Substitutions in a nanobody against a molybdopterin synthase sulfur carrier subunit

The target is the molybdopterin synthase sulfur carrier subunit from Actinomycetes.

Target sequence: MAASVTVRYFAGARAAAGVETETRDAGTLDELVGQIVETHGERLEKVLTACSFLVDGTQTRDRSLALAPGAVVDVLPPFAGG

Starting nanobody, numbered sequentially along its chain: QVQLQESGGGLVQAGGSLRLSCAASGILSSNNIWAWYRQTPGKQRERIAIINSLRRTHYVDSVKGRFTISRDDAKNTMYLQMNSLIPEDTAVYYCNLLQDYGLRLYEFWGRGTQVTVSS

Predicted structure:
């Protein structure tokens, strides 16, 4: 079952997607990734290979993760330290 | 550059409360993520609470219901209200900030503040 989720893009992922936030209907992280690649294109697809995700604060690289209705997914490129 | 400064740690009796603060100096982006971590000797640093800019929060099970993370964006400050403290909460508590600087995502750490819960 698909769930309404909020996607938020950070740093280079935001630049590649061309938007800061959006809403999608997806039941898993893998489904969500497929949708956003389809919508935003190859530049985002390339950036995503290095990204991790926060699903309501839980960090994961496991794209099979189920998404609950109302989840917030943060798309996080690799960090730089200060 | 952002610098983080924790305050509010100390010694408290079991069952007591403490409020930790972490103030950031410098300019913060609107799209940032704050977290509290803690570390006991011999163990890996553990993220115990996280809050994003939409104020969505997550807690590890060991603190859920007892600790509350919050943020005051006007003051560039994050808080951790710690209630019903137990000796197992004894640790160094670290402030963590993920800051979006356009093309790069930067991670900042505070120096840590000791919390000691006596029985």
């Amino acid at each position: 079952m698909a769930a309404s989720v909020t996607v938020r893009y950070f740093a280079g992922a935001r630049a590649a997607a061309g938007v800061e936030t959006e809403t999608r209907d997806a039941g898993t992280l893998d489904e969500l990734v497929g949708q956003i690649v389809e919508t935003h294109g190859e530049r985002l697809e390339k950036v995503l290979t290095a990204c991790s995700f926060l699903v309501d604060g839980t960090q994961t690289r496991d794209r099979s993760l189920a998404l609950a209705p109302g989840a917030v997914v943060d798309v996080l490129p690799p960090f730089a330290g200060g | 550059q952002v610098q983080l400064q924790e305050s509010g740690g100390g010694l408290v009796q079991a069952g007591g409360s403490l409020r930790l603060s972490c103030a950031a100096s410098g300019i913060l982006s609107s799209n940032n993520i704050w977290a509290w971590y803690r570390q006991t000797p011999g163990k890996q640093r553990e993220r115990i609470a996280i809050i994003n800019s939409l104020r969505r929060t997550h807690y590890v099970d060991s603190v859920k219901g007892r600790f509350t993370i919050s943020r005051d964006d006007a003051k560039n400050t994050m808080y951790l209200q710690m209630n019903s403290l137990i000796p197992e909460d004894t640790a160094v508590y670290y402030c963590n900030l993920l800051q979006d600087y356009g093309l790069r995502l930067y991670e900042f750490w505070g120096r840590g503040t000791q919390v000691t819960v006596s029985s």

All structures and binding effects described here are computed predictions, not measurements.

The first round changes the binder's H to N at position 58 in CDR2 and R to K at position 104 in CDR3. H58 grazes the target's D56, G57 and T58, while R104 brushes its A11 and A80. The pair is predicted to be neutral, so the starting design remains the running best. N58 hydrogen-bonds to the backbone of target D56 and K104 packs against target A80, without evident net benefit.

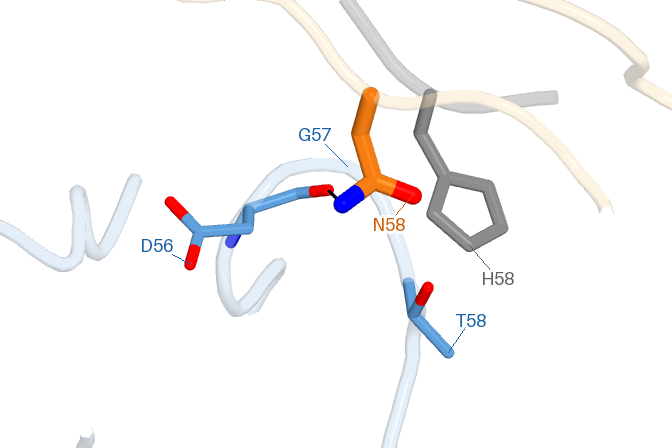
H to N at position 58 beside target D56, G57 and T58, with the old side chain gray, the new one orange and target residues blue. Throughout, dashed lines are the polar contacts of just the one model drawn; the text goes by what most predictions agree on, which may be fewer bonds.

Round two substitutes S to T at position 53 and L to D at position 103. S53 hydrogen-bonds to target R8, and L103 shares a backbone hydrogen bond with target G12. The modelled interaction gets stronger, and both substitutions are carried forward. Both bonds persist, and binder N31 in CDR1 gains one to the backbone of target Y9. Aspartate may suit the neighbourhood of the positively charged target R14, although neither substitution can be credited alone.

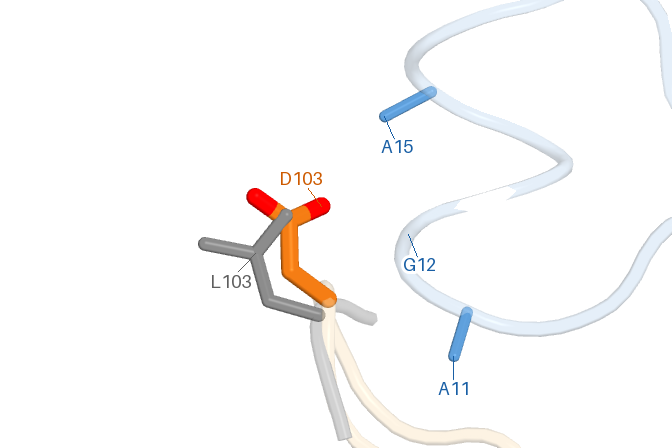
L to D at position 103, with target A11, G12 and A15.

Round three brings I to V at position 50 and D to V at position 100. I50 rests on target G57. D100 packs against target F10 and A11, hydrogen-bonds to the A11 backbone and forms a salt bridge with R14. Predicted binding is greatly reduced, and the pair is dropped. No reliable complex emerges. Valine can neither pair with arginine nor accept a side-chain hydrogen bond, a plausible cause, though shortening I50 may also contribute.

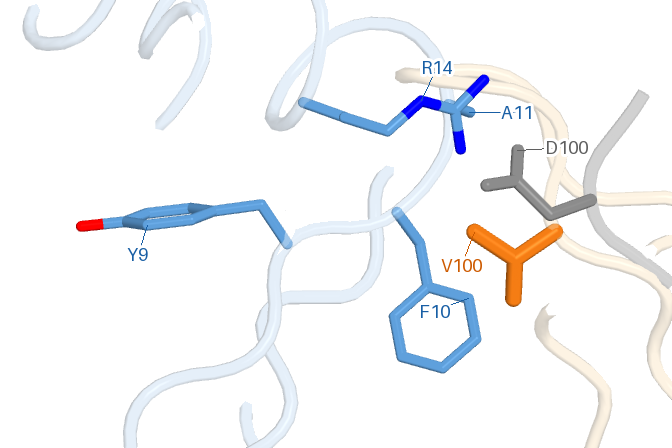
D to V at position 100, laid onto the earlier pose near target Y9, F10, A11 and R14.

Next come N to T at position 52 and, again, R to K at position 104. N52 lightly touches target R8, V72 and D74, and R104 now lies against target A80. This variant outperforms the running best in silico by a wide margin and replaces it. T52 only skims target L54, G57 and D74, and K104 keeps the A80 contact. Nearby, binder T53 gains packing on target R8, and binder R56 on target D56. A compact, branched threonine may help CDR2 settle, but its effect is not separated from the lysine's.

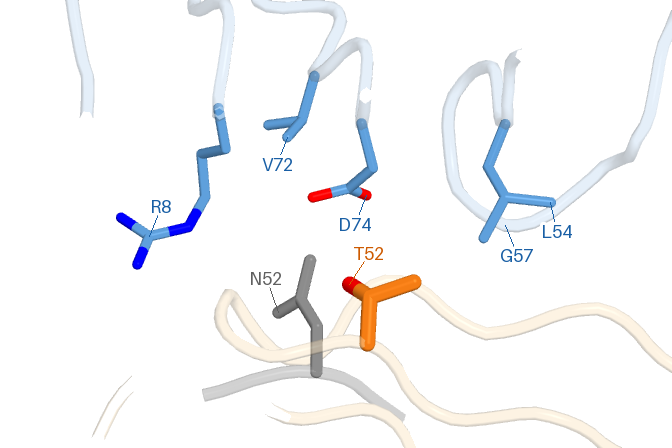
N to T at position 52, among target R8, L54, G57, V72 and D74.

Round five tries L to E at position 54 and E to W at position 107. The binder's L54 packs against target R8 and V72, and its E107 against target F79. The modelled interaction gets much weaker, so neither is kept. The variant has no dependable pose. Glutamate might pair with arginine, but it probably replaces leucine poorly against a valine, and tryptophan may be too bulky beside F79.

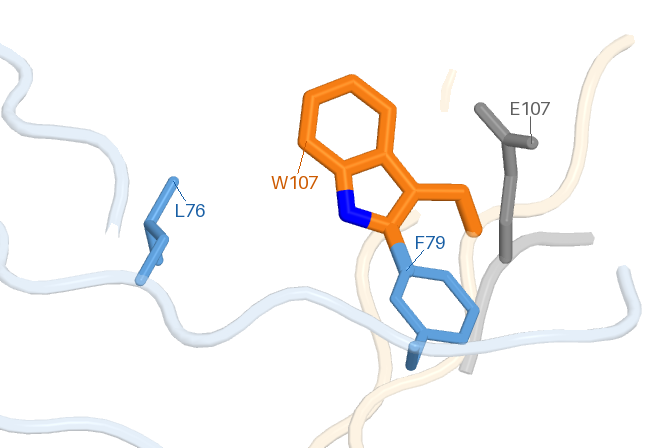
E to W at position 107, near target L76 and F79.

Round six makes three reversions: T to N at position 52, T to S at position 53 and K to R at position 104. T52 sits at the edge of contact, T53 packs on target R8, and K104 on target A80. The combination is predicted to be strongly deleterious and is discarded. N52 now packs on R8, S53 hydrogen-bonds to it, and R104 still meets A80. These reasonable-looking contacts do not explain the loss, though the result agrees with the rounds that introduced the threonines and lysine.

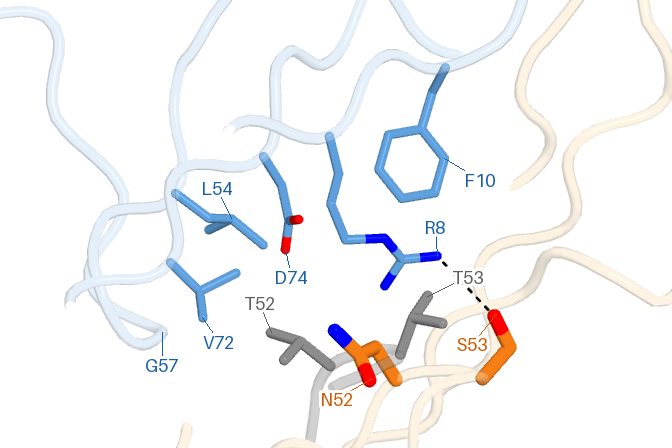
T to N at position 52 and T to S at position 53, with target R8, F10, L54, G57, V72 and D74.

In round seven the substitutions are I to L at position 50 and R to Y at position 56. I50 contacts target G57. The binder's R56 packs on target D56 and V72, makes a salt bridge with that aspartate and hydrogen-bonds to the G70 backbone. The variant underperforms badly in silico and is set aside. Its placement on the target is uncertain. Tyrosine cannot supply the positive charge, which likely matters, although leucine's different branching could also fit G57 less well.

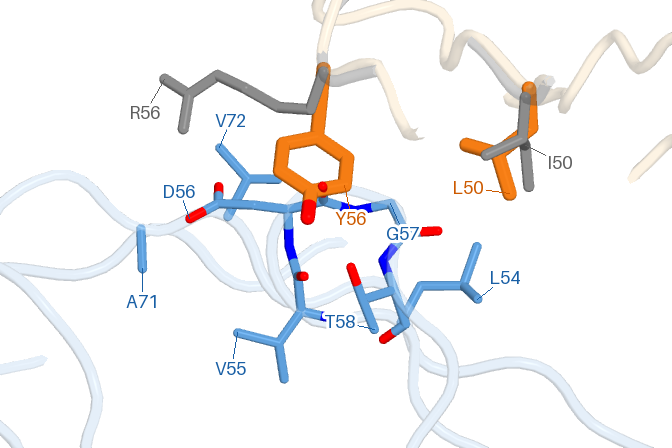
R to Y at position 56 and I to L at position 50, laid onto the earlier pose near target D56, G57 and V72.

Round eight pairs T to N at position 52 with K to G at position 104, changing the residue that skims target L54, G57 and D74 and the one that packs on target A80. Predicted binding is sharply reduced, and the running best stands. The nanobody shifts, so that N52 hydrogen-bonds to the backbone of target T49 and packs on A50, while G104 just reaches target A15. Binder I33, T53 and L54 lose their packing on target L76, R8 and V72, respectively. Glycine may loosen CDR3, and asparagine may seat CDR2 less well.

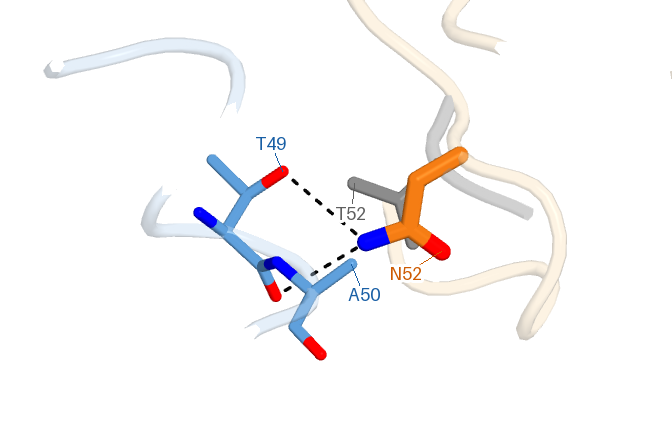
T to N at position 52, with the old binder laid onto the new pose beside target T49 and A50.

Round nine introduces T to R at position 57 and D to F at position 103. T57 hardly meets target D56, and D103 holds the backbone bond to target G12. The modelled interaction gets far weaker, and both are rejected. No convincing pose is found. Leucine made the same backbone bond earlier, so charge is not required for it. A rigid ring might crowd this spot, or the long arginine might disturb CDR2.

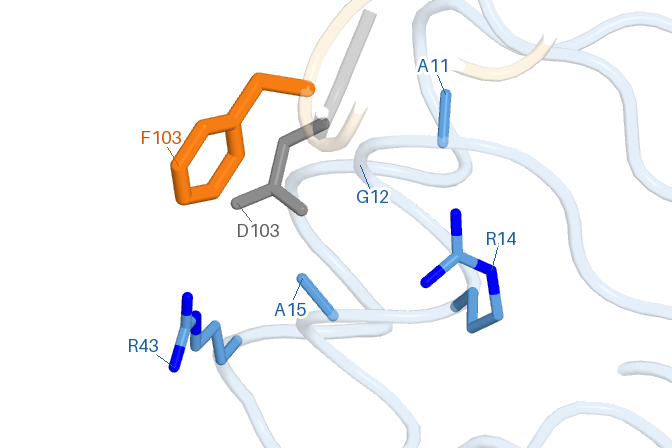
D to F at position 103, with target A11, G12, R14, A15 and R43.

Round ten combines S to E at position 30, L to F at position 98 and D to E at position 100. S30 lies loosely by target R8 and E20, L98 packs on target F79, and D100 bonds to target A11 and R14. The set is predicted to be highly deleterious and is not retained. Without a trustworthy complex, the causes are conjecture. E100 keeps its charge but may overreach its partners, F98 may crowd F79, and E30 could be repelled by target E20.

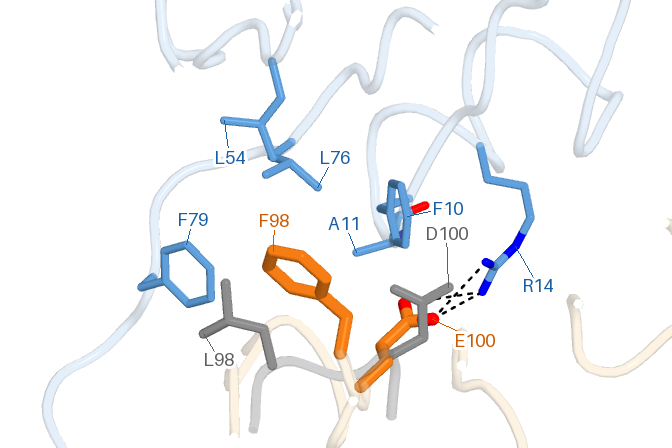
D to E at position 100 and L to F at position 98, near target F10, A11, R14 and F79.

Round eleven changes I to V at position 33 and R to H at position 56. I33 packs on target F10 and L76, and R56 bridges target D56 and the G70 backbone. In silico the variant greatly underperforms the running best, which is kept. The prediction settles on no clear binding mode. Valine offers less hydrophobic surface, and histidine, shorter than arginine and mostly uncharged, probably cannot maintain the bridge.

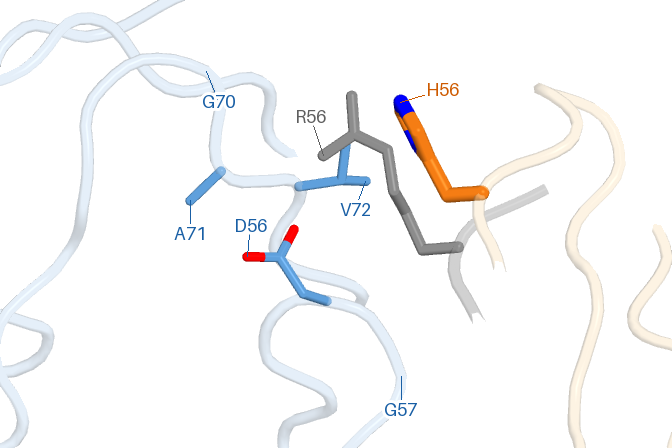
R to H at position 56, with target D56, G57, G70, A71 and V72.

The twelfth round makes D to Y at position 100 and Y to F at position 106. D100 is the partner of target A11 and R14, and Y106 lies against target A80. Predicted binding is heavily reduced, and the pair is abandoned. Again no pose is credible. Phenylalanine removes only a hydroxyl, so the stronger suspect is tyrosine at 100, which adds bulk and gives up the charge.

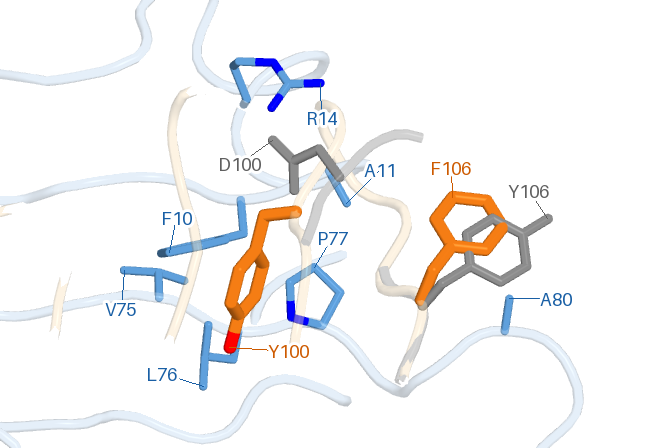
D to Y at position 100 and Y to F at position 106, laid onto the earlier pose near target F10, A11, R14 and A80.

Round thirteen applies N to T at position 32 and R to S at position 56. N32 grazes target F10, while R56 engages target D56, G70 and V72. The modelled interaction gets considerably weaker, leaving the running best in place. T32 grazes F10 just as before. S56 still touches target D56 but loses the salt bridge, the G70 bond and the V72 packing, which points to the missing arginine as the likelier cause.

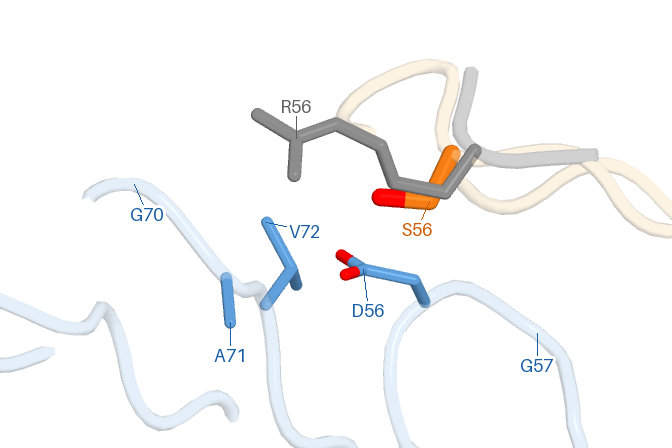
R to S at position 56, beside target D56, G57, G70, A71 and V72.

Round fourteen brings H to N at position 58, Q to D at position 99 and E to Q at position 107. H58 by now packs on target G57 and T58 and hydrogen-bonds to the latter. Q99 has no consistent target contact, and E107 packs on target F79. The trio is predicted to be beneficial and becomes part of the running best. N58 and Q107 keep their predecessors' contacts, and D99 also stays clear of the target. Elsewhere, binder D103 gains a salt bridge with target R14 as binder G102 loses its backbone bond to that arginine. A small adjustment of CDR3 may explain the gain, but no single substitution is shown to cause it.

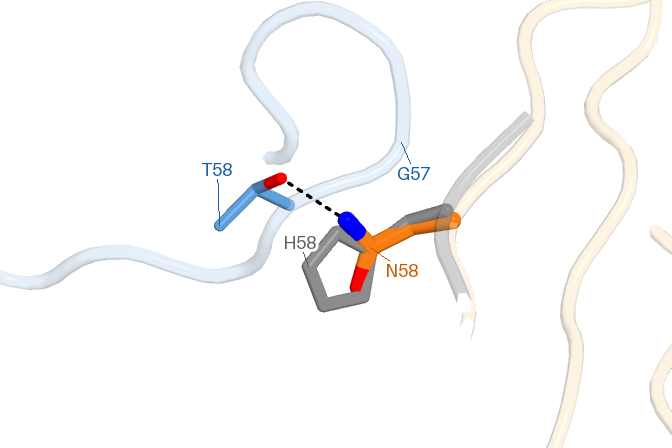
H to N at position 58, against target G57 and T58.

Round fifteen substitutes R to P at position 56, N to W at position 58 and D to S at position 103. R56 and D103 form salt bridges with target D56 and R14, respectively, and N58 hydrogen-bonds to target T58. Predicted binding is much reduced, and none is adopted. P56 retains only packing on target V72, W58 only packing on G57, and S103 only the backbone bond to G12. Binder T52 gains a hydrogen bond to target R8, but binder N31 loses its contacts with R8, Y9 and E20. Stripping polar pairings from several places probably accounts for the decline.

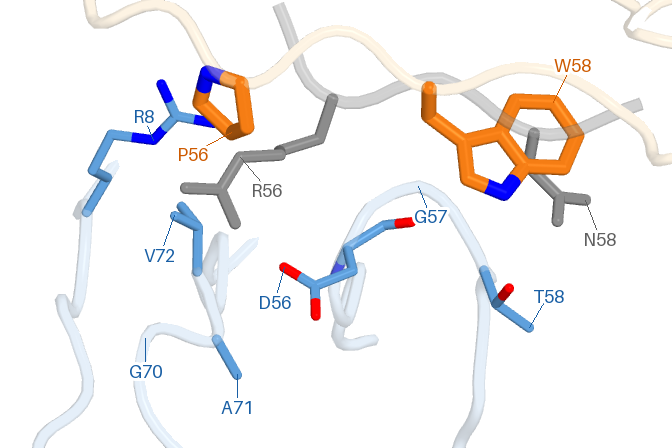
R to P at position 56 and N to W at position 58, near target D56, G57, T58 and V72.

Round sixteen tests T to H at position 52, R to L at position 56 and Y to W at position 106. T52 skims target L54, G57 and D74, R56 pairs with target D56, and Y106 rests on target A80. The variant substantially underperforms in silico and is dropped. H52 packs on target R8 and D74 and hydrogen-bonds to D74, W106 stays on A80, and binder N31 and N58 gain hydrogen bonds. However, binder I33 and T53 lose their packing on target L76 and R8. L56 preserves arginine's packing without its polar bonds, suggesting that packing alone is insufficient there.

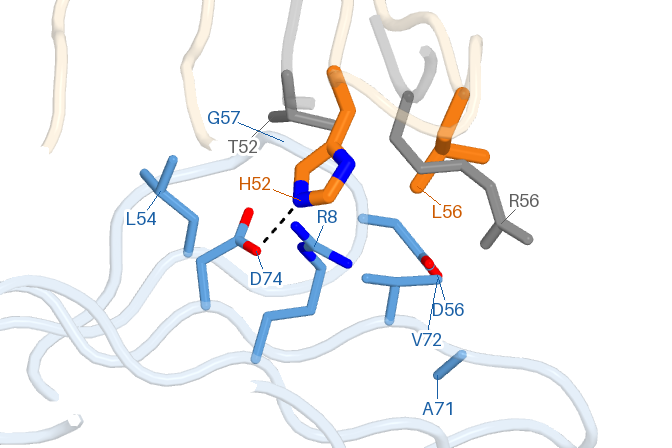
R to L at position 56 and T to H at position 52, with target R8, D56, V72 and D74.

Round seventeen joins T to E at position 52 with R to L at position 56, again replacing the lightly engaged threonine and the partner of target D56 and G70. The effect on binding is predicted to be severely deleterious, and the running best is unchanged. E52 forms a salt bridge with target R8 but sits close to the like-charged D74, and L56 packs only on target V72. Binder R47 and N58 gain bonds to the target backbone, while binder I33, T53 and L54 lose packing. Repulsion and the missing arginine may together outweigh the new bonds.

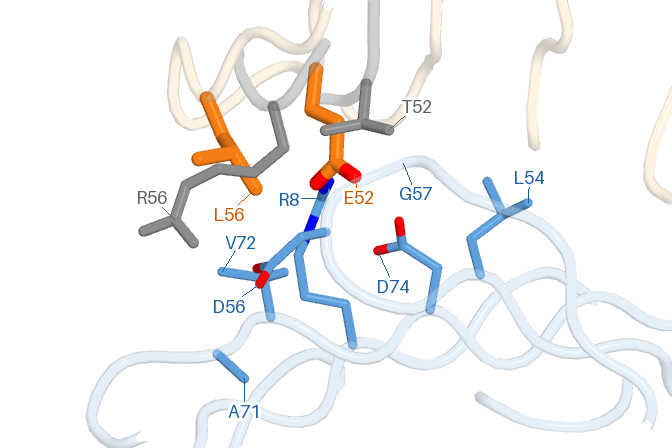
R to L at position 56 and T to E at position 52, with target R8, D56, V72 and D74.

The best design overall comes from round fourteen and carries T52, T53, N58, D99, D103, K104 and Q107. Its predicted binding is greatly improved over the start, and its interface is modelled with confidence.

Final sequence: QVQLQESGGGLVQAGGSLRLSCAASGILSSNNIWAWYRQTPGKQRERIAIITTLRRTNYVDSVKGRFTISRDDAKNTMYLQMNSLIPEDTAVYYCNLLDDYGDKLYQFWGRGTQVTVSS

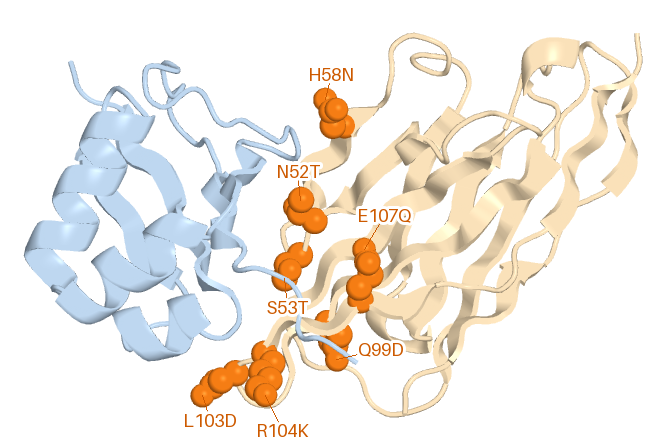
The final complex, with the target pale blue, the binder pale orange and side chains that differ from the start as orange spheres.

The predictions favor a binder that places charged residues around a hydrophobic patch. Arginine at binder position 56 serves target D56, G70 and V72, while aspartate at 100 serves the A11 backbone and R14, with D103 as a further partner for R14. Every variant replacing R56 or D100 fares much worse in the models, although always with other substitutions present. Aliphatic side chains at binder positions 33, 98 and 105 cover target F10, L76 and F79, and the backbone at 103 and 105 bonds to target G12 and A80, with K104 and Y106 also resting on A80. The binder's I50 and L54 supply packing on target G57 and V72, its N31 and N58 supply neutral hydrogen bonding, and compact threonines are favored at 52 and 53.

The predictions argue against trimming the packing isoleucines, adding larger rings at 58, 98, 100, 103 or 107, and placing an acid at 52 beside target D74. They give little reason to trade an established polar pairing for new contacts elsewhere.